# Mutations in a minibinder against a phage tail assembly protein

The target is a phage tail assembly protein from Gammaproteobacteria.

Target sequence: MENPNSATITLNVPIKTSDKPIGSFTMRKPSAGELRGVKLFDMMQGDTAAYIEVLPRVTNPALTKGQAASLDLSDILQVMEKVGDWFAGKSESTPAA

Starting binder: SEELIRMIRRQMRIKKRQIDILQDRADRVDDEEEMERIYKEIIKLTKDINYLNSLLIEALRNQ

This is the structural model for those sequences.
């Protein structure tokens, strides 16, 4: 059974690093503790500042705040959509092909 | 109608005030289970506001 509380985000615009570019990362559903210090209402309304604070806590490889802030618009929208699905209570089972 | 619009806006304000109170409480709580309960309530209230906003948009179109 796949983990409904985790997602892989494939970036349209890879994040540059001093080593290899980051072309994708996994992201897990934030726990209550991982949301501390963030106004949840703002995050649910699409406030990117909230995501910049949370993404370092829940991504692998762990993004820095600077890397999260540098995400292409299309990529931050992917992230927001997935987080929104989690907050809506959607848990998608991907059927086996 | 203008009365329906005012009622919707009032309900949205009430729910936002409730969210602000809950968020302040969540910021001070050490118990993770209580934090999770509070965050679940904030999520529910935010969904309520989003629904009310869709009704507001529809009501404004019908003026």
């Amino acid at each position: 059974m796949e983990n409904p509380n985790s997602a892989t985000i494939t970036l349209n615009v890879p994040i540059k690093t001093s080593d290899k570019p980051i072309g994708s990362f996994t992201m897990r559903k934030p726990s209550a503790g991982e949301l501390r210090g963030v106004k949840l209402f703002d995050m649910m309304q699409g406030d990117t500042a909230a995501y910049i604070e949370v993404l370092p806590r829940v991504t692998n490889p762990a993004l820095t705040k600077g890397q999260a802030a540098s995400l292409d618009l299309s990529d931050i929208l992917q992230v927001m959509e997935k987080v929104g699905d989690w907050f809506a209570g959607k848990s998608e089972s991907t059927p086996a092909a | 109608s203008e009365e329906l619009i005012r009622m919707i806006r009032r309900q949205m304000r009430i729910k936002k005030r409730q969210i602000d109170i809950l968020q302040d409480r969540a910021d001070r709580v050490d118990d993770e289970e209580e934090m999770e309960r509070i965050y679940k309530e904030i999520i529910k209230l935010t969904k309520d506001i989003n629904y009310l906003n869709s009704l507001l948009i529809e009501a404004l179109r019908n003026q």

All structures and changes in binding described here are computed predictions, and none has been measured.

1. D27E lengthens an acidic residue in the binder's first helix, where D27 has a backbone hydrogen bond with target R36. Predicted affinity is essentially unchanged, and the starting design remains the parent sequence. E27 keeps that bond, rests against R36 and bonds to the backbone of target G37, but binder K47 loses its contacts with target F87 and A88. The gains and losses may cancel.

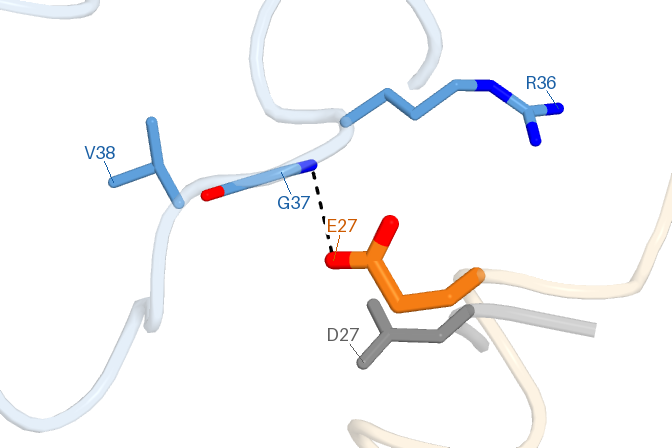
D27E beside target R36, G37 and V38, with the old side chain gray, the new one orange and target residues blue. Only one of the repeated predictions is pictured each time, with dashes for its possible hydrogen bonds; the text goes by what most predictions agree on, which may be fewer bonds.

2. I42V removes a methylene group from a second-helix residue that lies against target L40. The variant is expected to be a much weaker binder and is discarded. It cannot be placed reliably on the target, so its contacts are unknown. Valine is probably too short to fill the space beside L40.

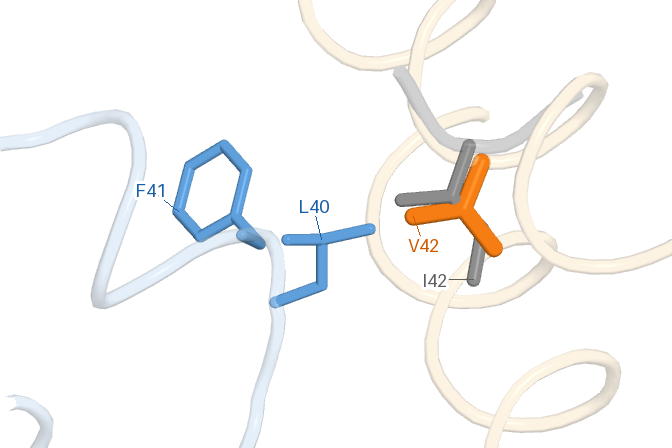
I42V with target L40 and F41.

3. R28K exchanges one basic residue for another at a first-helix position with no consistent target contact. The mutation is predicted to be harmless but brings no gain, and the parent sequence stands. Lysine also stays clear of the target, and it preserves the charge.

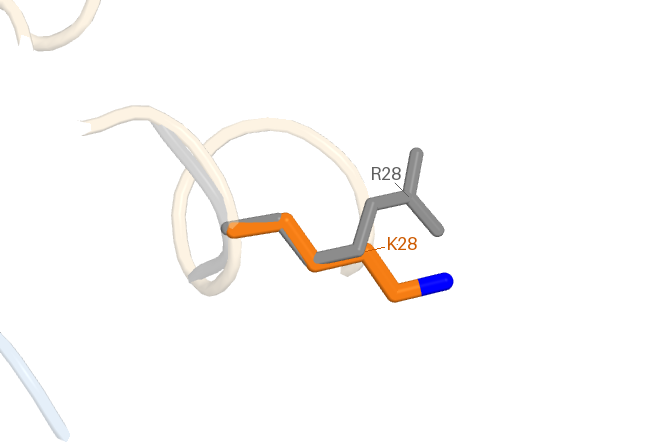
R28K, with no target residue near enough to be drawn.

4. Y39L replaces an aromatic residue in the second helix that touches target A32, L35 and L40. Predicted affinity is higher, and this variant becomes the parent sequence. Leucine reaches the same residues, although binder K47 loses its hydrogen bond to the backbone of target F87. A compact aliphatic side chain probably fits this nonpolar patch more comfortably than a broad, rigid ring.

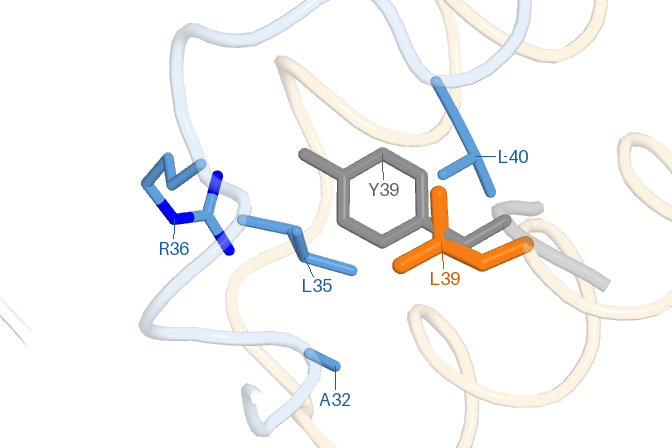
Y39L with target A32, L35, R36 and L40.

5. K16M removes the charge from a first-helix lysine that leans on target F41. By the score the variant is far inferior, and it is dropped. No dependable model of the complex emerges to show why. Methionine could supply similar hydrocarbon contact, so the charge may matter, perhaps through attraction to the aromatic ring.

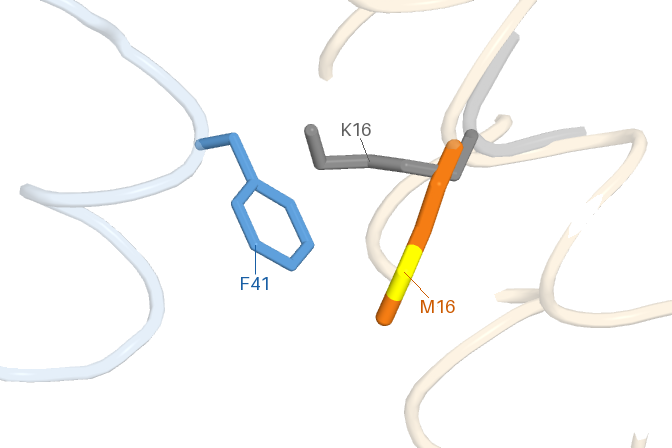
K16M with target F41.

6. I19V shortens another first-helix residue in contact with target F41. The variant is expected to bind about as well as the parent sequence and is not adopted. Valine still reaches the ring, which likely explains the tolerance. Elsewhere, binder K47 regains its hydrogen bond to the backbone of target F87, while binder E32 loses one to that of target G33.

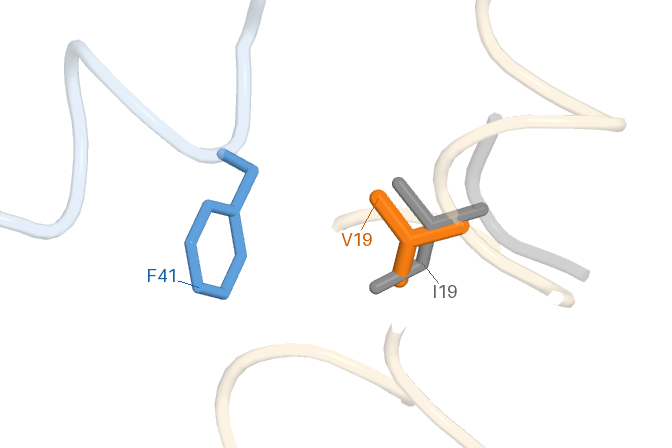
I19V with target F41.

7. I43N puts an amide in the second helix where isoleucine meets target L40 and M44. The mutation is predicted to be very harmful and is left behind. The binder's position on the target becomes uncertain. Leucine and methionine side chains offer an amide little hydrogen bonding, so burying asparagine here would probably cost its bonds to water with scant return.

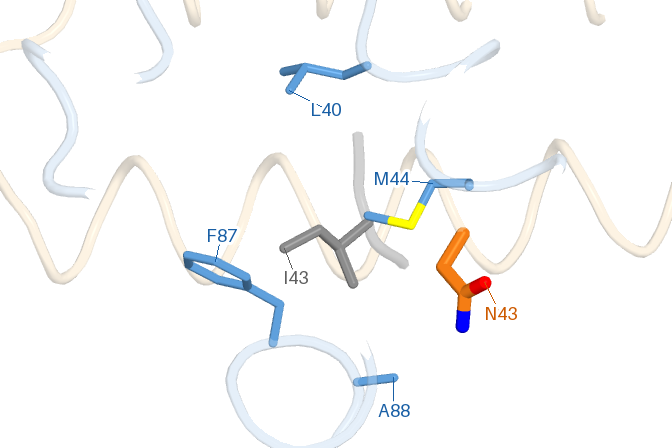
I43N with target L40, M44, F87 and A88.

8. L39N substitutes a polar residue of similar shape for the leucine that covers target A32, L35 and L40. Predicted affinity is far lower, so leucine stays. Asparagine touches only L40, and binder Q23 loses its hydrogen bond to the backbone of target V38. Shape alone seems insufficient on a patch that calls for hydrocarbon.

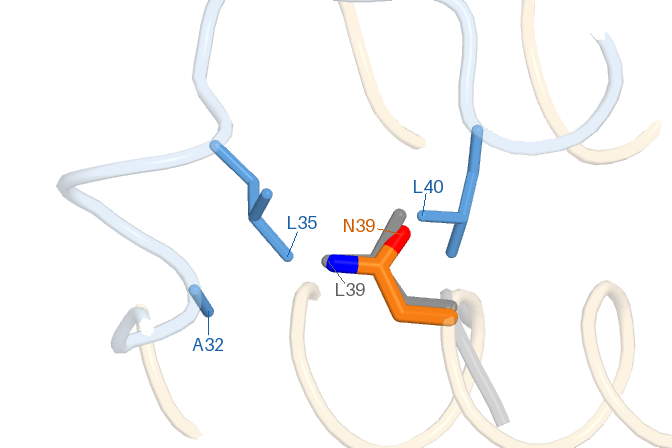
L39N with target A32, L35 and L40.

9. Q11R adds a positive charge to the first helix, at a glutamine that makes no lasting contact with the target. The variant is expected to be a stronger binder and takes over as the parent sequence. Arginine makes no lasting contact either, so the contacts do not explain the gain. An effect on helix stability or overall charge is possible.

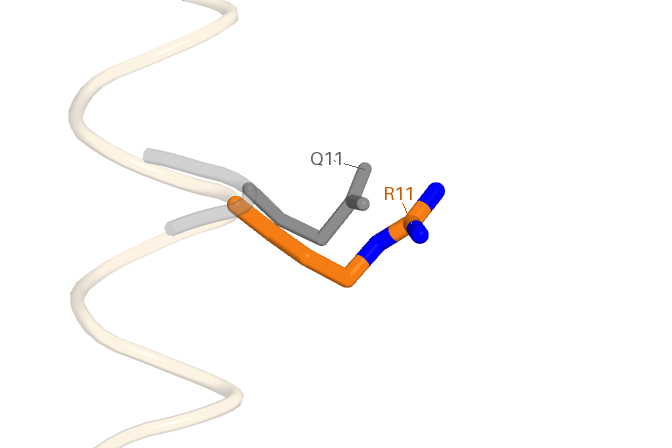
Q11R, with no target residue close enough to appear.

10. I49V trims a second-helix isoleucine that sits against target F41. The variant is inferior by the score and is set aside. Valine still touches F41 but presumably covers less of the ring. The same substitution is tolerated at binder position 19, which suggests that the two positions differ in how much reach they need.

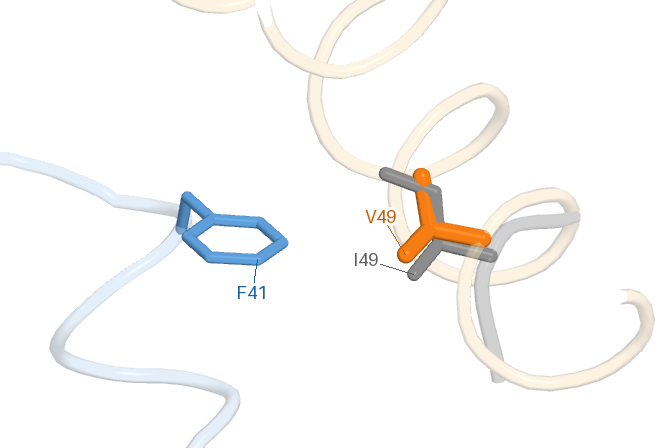
I49V with target F41.

11. D48Q neutralizes a second-helix aspartate that has no regular partner on the target. Predicted affinity stays about level, and the mutation is not carried forward. Glutamine finds no partner either, consistent with a position that contributes little to the interface.

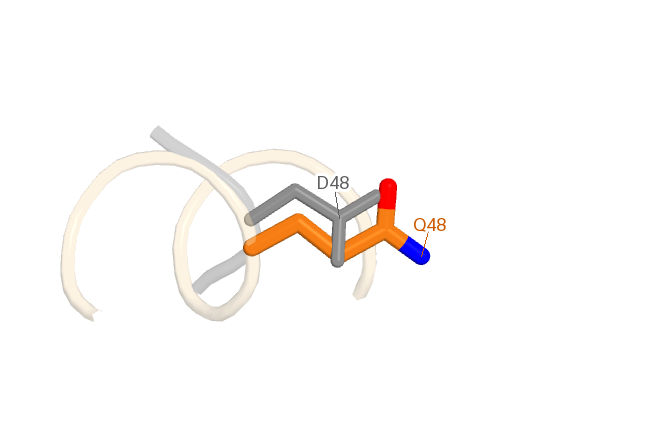
D48Q, with no target residue within drawing range.

12. K40D reverses a charge in the second helix, where binder K40 does not consistently touch the target. The mutation is predicted to be neutral, leaving the parent sequence as it is. Aspartate also remains out of contact. Given the result for Q11R, this argues against a simple rule that more positive charge raises predicted affinity.

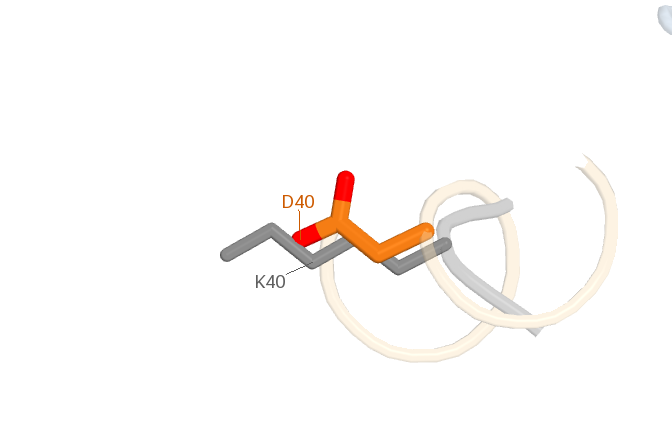
K40D, with no target residue near enough to be shown.

13. N53R places a long basic side chain in the second helix, at an asparagine with no stable target contact. The variant is comparable by the score and is not retained. Arginine only grazes target Q45, apparently too lightly to matter.

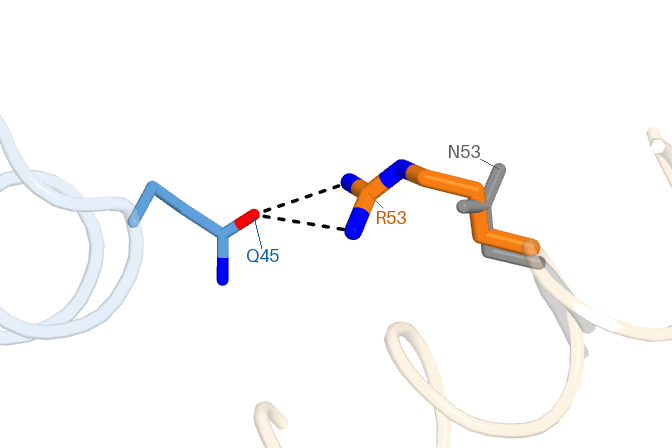
N53R with target Q45.

14. A26E introduces a larger, acidic residue in the first helix, where alanine just brushes target R36. The variant is expected to be a far weaker binder and is rejected. Although a salt bridge with R36 might seem possible, no trustworthy arrangement of the complex results. The space beside this target loop may be too tight for glutamate, or may bury its charge.

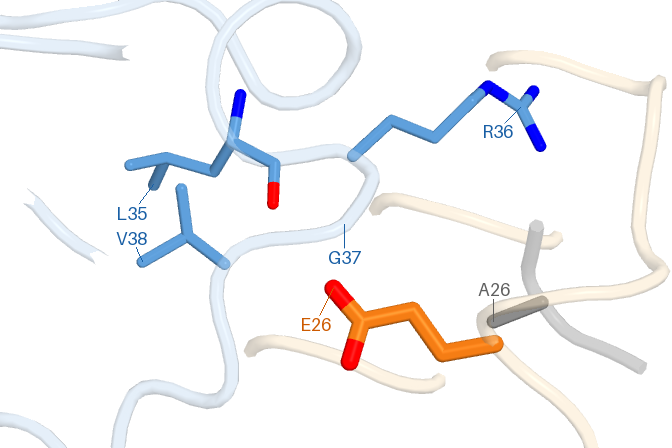
A26E with target L35, R36, G37 and V38.

15. M35W puts a large ring system in the second helix in place of a methionine that contacts target A32 and R36. Predicted affinity is much lower, and the parent sequence is kept. Tryptophan touches target S31, A32, L35 and L40, binder D30 gains a salt bridge with target R36, and binder E32 gains contacts with target S31 and A32. However, binder L39 loses target A32 and L35, and binder I43 loses target L40. The bulky ring appears to displace the central nonpolar packing, which the new contacts fail to replace.

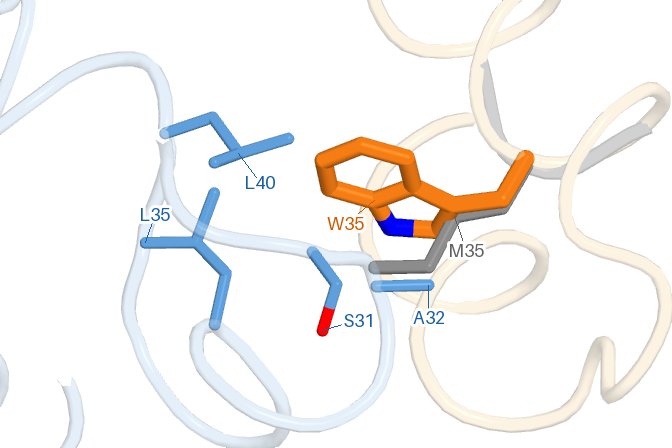
M35W with target S31, A32, L35 and L40, the old binder being laid onto the new pose.

16. M35L gives the same position, where methionine meets target A32 and R36, a branched aliphatic residue. The mutation is predicted to be helpful and enters the parent sequence. Leucine keeps those contacts, while binder D30 gains a backbone hydrogen bond with target R36 and binder E36 settles against target A32. Being shorter and less flexible than methionine, leucine may let this end of the binder sit closer.

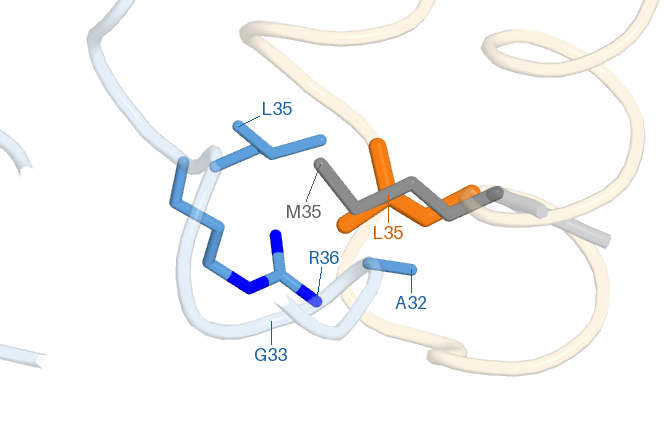
M35L with target A32, G33, L35 and R36.

17. L39I moves the branch point of the binder side chain that rests on target A32, L35 and L40. The variant is expected to be a weaker binder, and leucine is retained. Isoleucine touches the same residues, so the contacts alone do not account for the loss. Branching next to the backbone may fit the patch less well, and it is also less favorable in a helix.

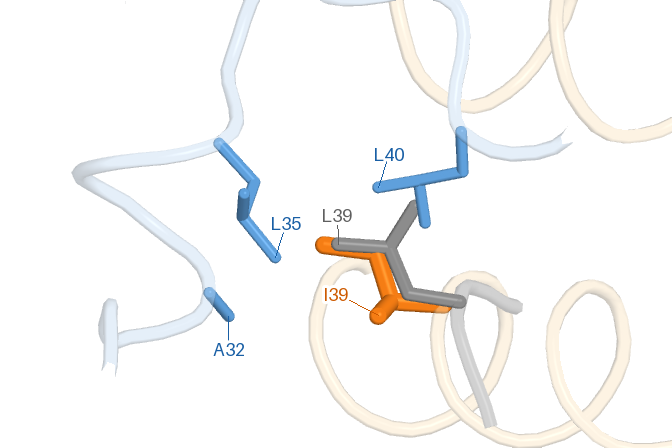
L39I with target A32, L35 and L40.

18. D48Q is tested again, now in the parent sequence carrying M35L, where D48 still has no regular target contact. Predicted affinity hardly moves, and aspartate stays. Glutamine makes glancing contact with target P95 and A96, near the end of the chain, where the target is probably too mobile to offer much.

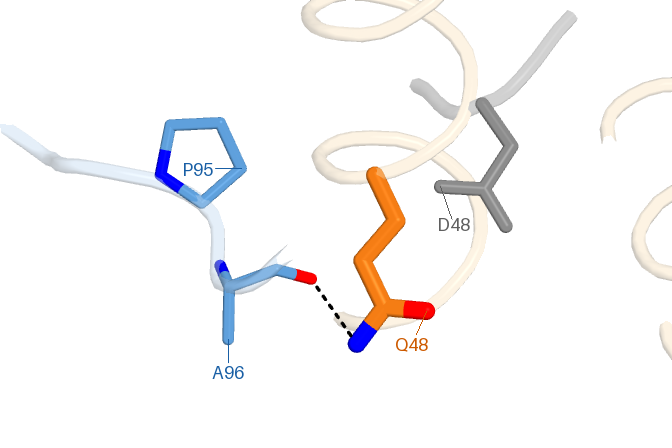
D48Q with target P95 and A96.

19. L39F restores an aromatic ring, without tyrosine's hydroxyl, at the binder position facing target A32, L35 and L40. By the score the variant is inferior, and it is not kept. Phenylalanine preserves the contacts. Since both aromatic residues fall short of leucine, the ring's size or shape is a likelier drawback than the hydroxyl alone.

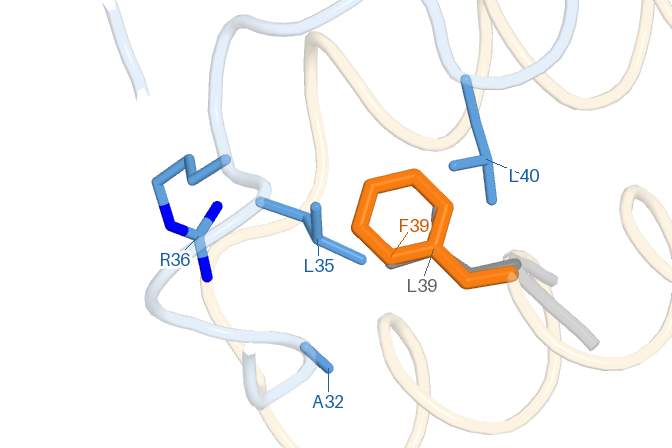
L39F with target A32, L35, R36 and L40.

The best design is that of variant 16, which carries Q11R+M35L+Y39L. It is expected to be a much stronger binder than the starting design, and its interface is modelled with confidence.

Final binder: SEELIRMIRRRMRIKKRQIDILQDRADRVDDEEELERILKEIIKLTKDINYLNSLLIEALRNQ

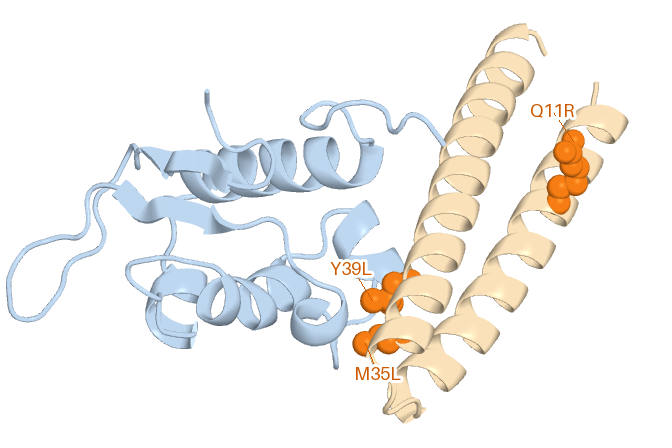
The final complex, with the target pale blue, the binder pale orange and the side chains that differ from the start as orange spheres.

The predictions favor closely fitted aliphatic side chains on the binder's second helix, covering target A32, L35, L40, F41 and M44. Leucine is the best residue tried at binder positions 35 and 39. Isoleucine is preferred to valine at 42 and 49, and to asparagine at 43. On the first helix, lysine is favored over methionine at 16, either isoleucine or valine serves at 19, and alanine is favored over glutamate at 26.

Around this core, binder Q23, V29, D30, E32 and K47 form hydrogen bonds involving backbone atoms, and binder T46 lies against target F41 and M44, though none of these binder positions is tested by mutation. Arginine is favored at 11 for reasons that remain unclear, and the mutations tried at 27, 28, 40, 48 and 53 make little difference. The predictions disfavor polar side chains at 39 and 43, shortened ones at 42 and 49, and bulky rings at 35 and 39, even when a ring adds contacts of its own.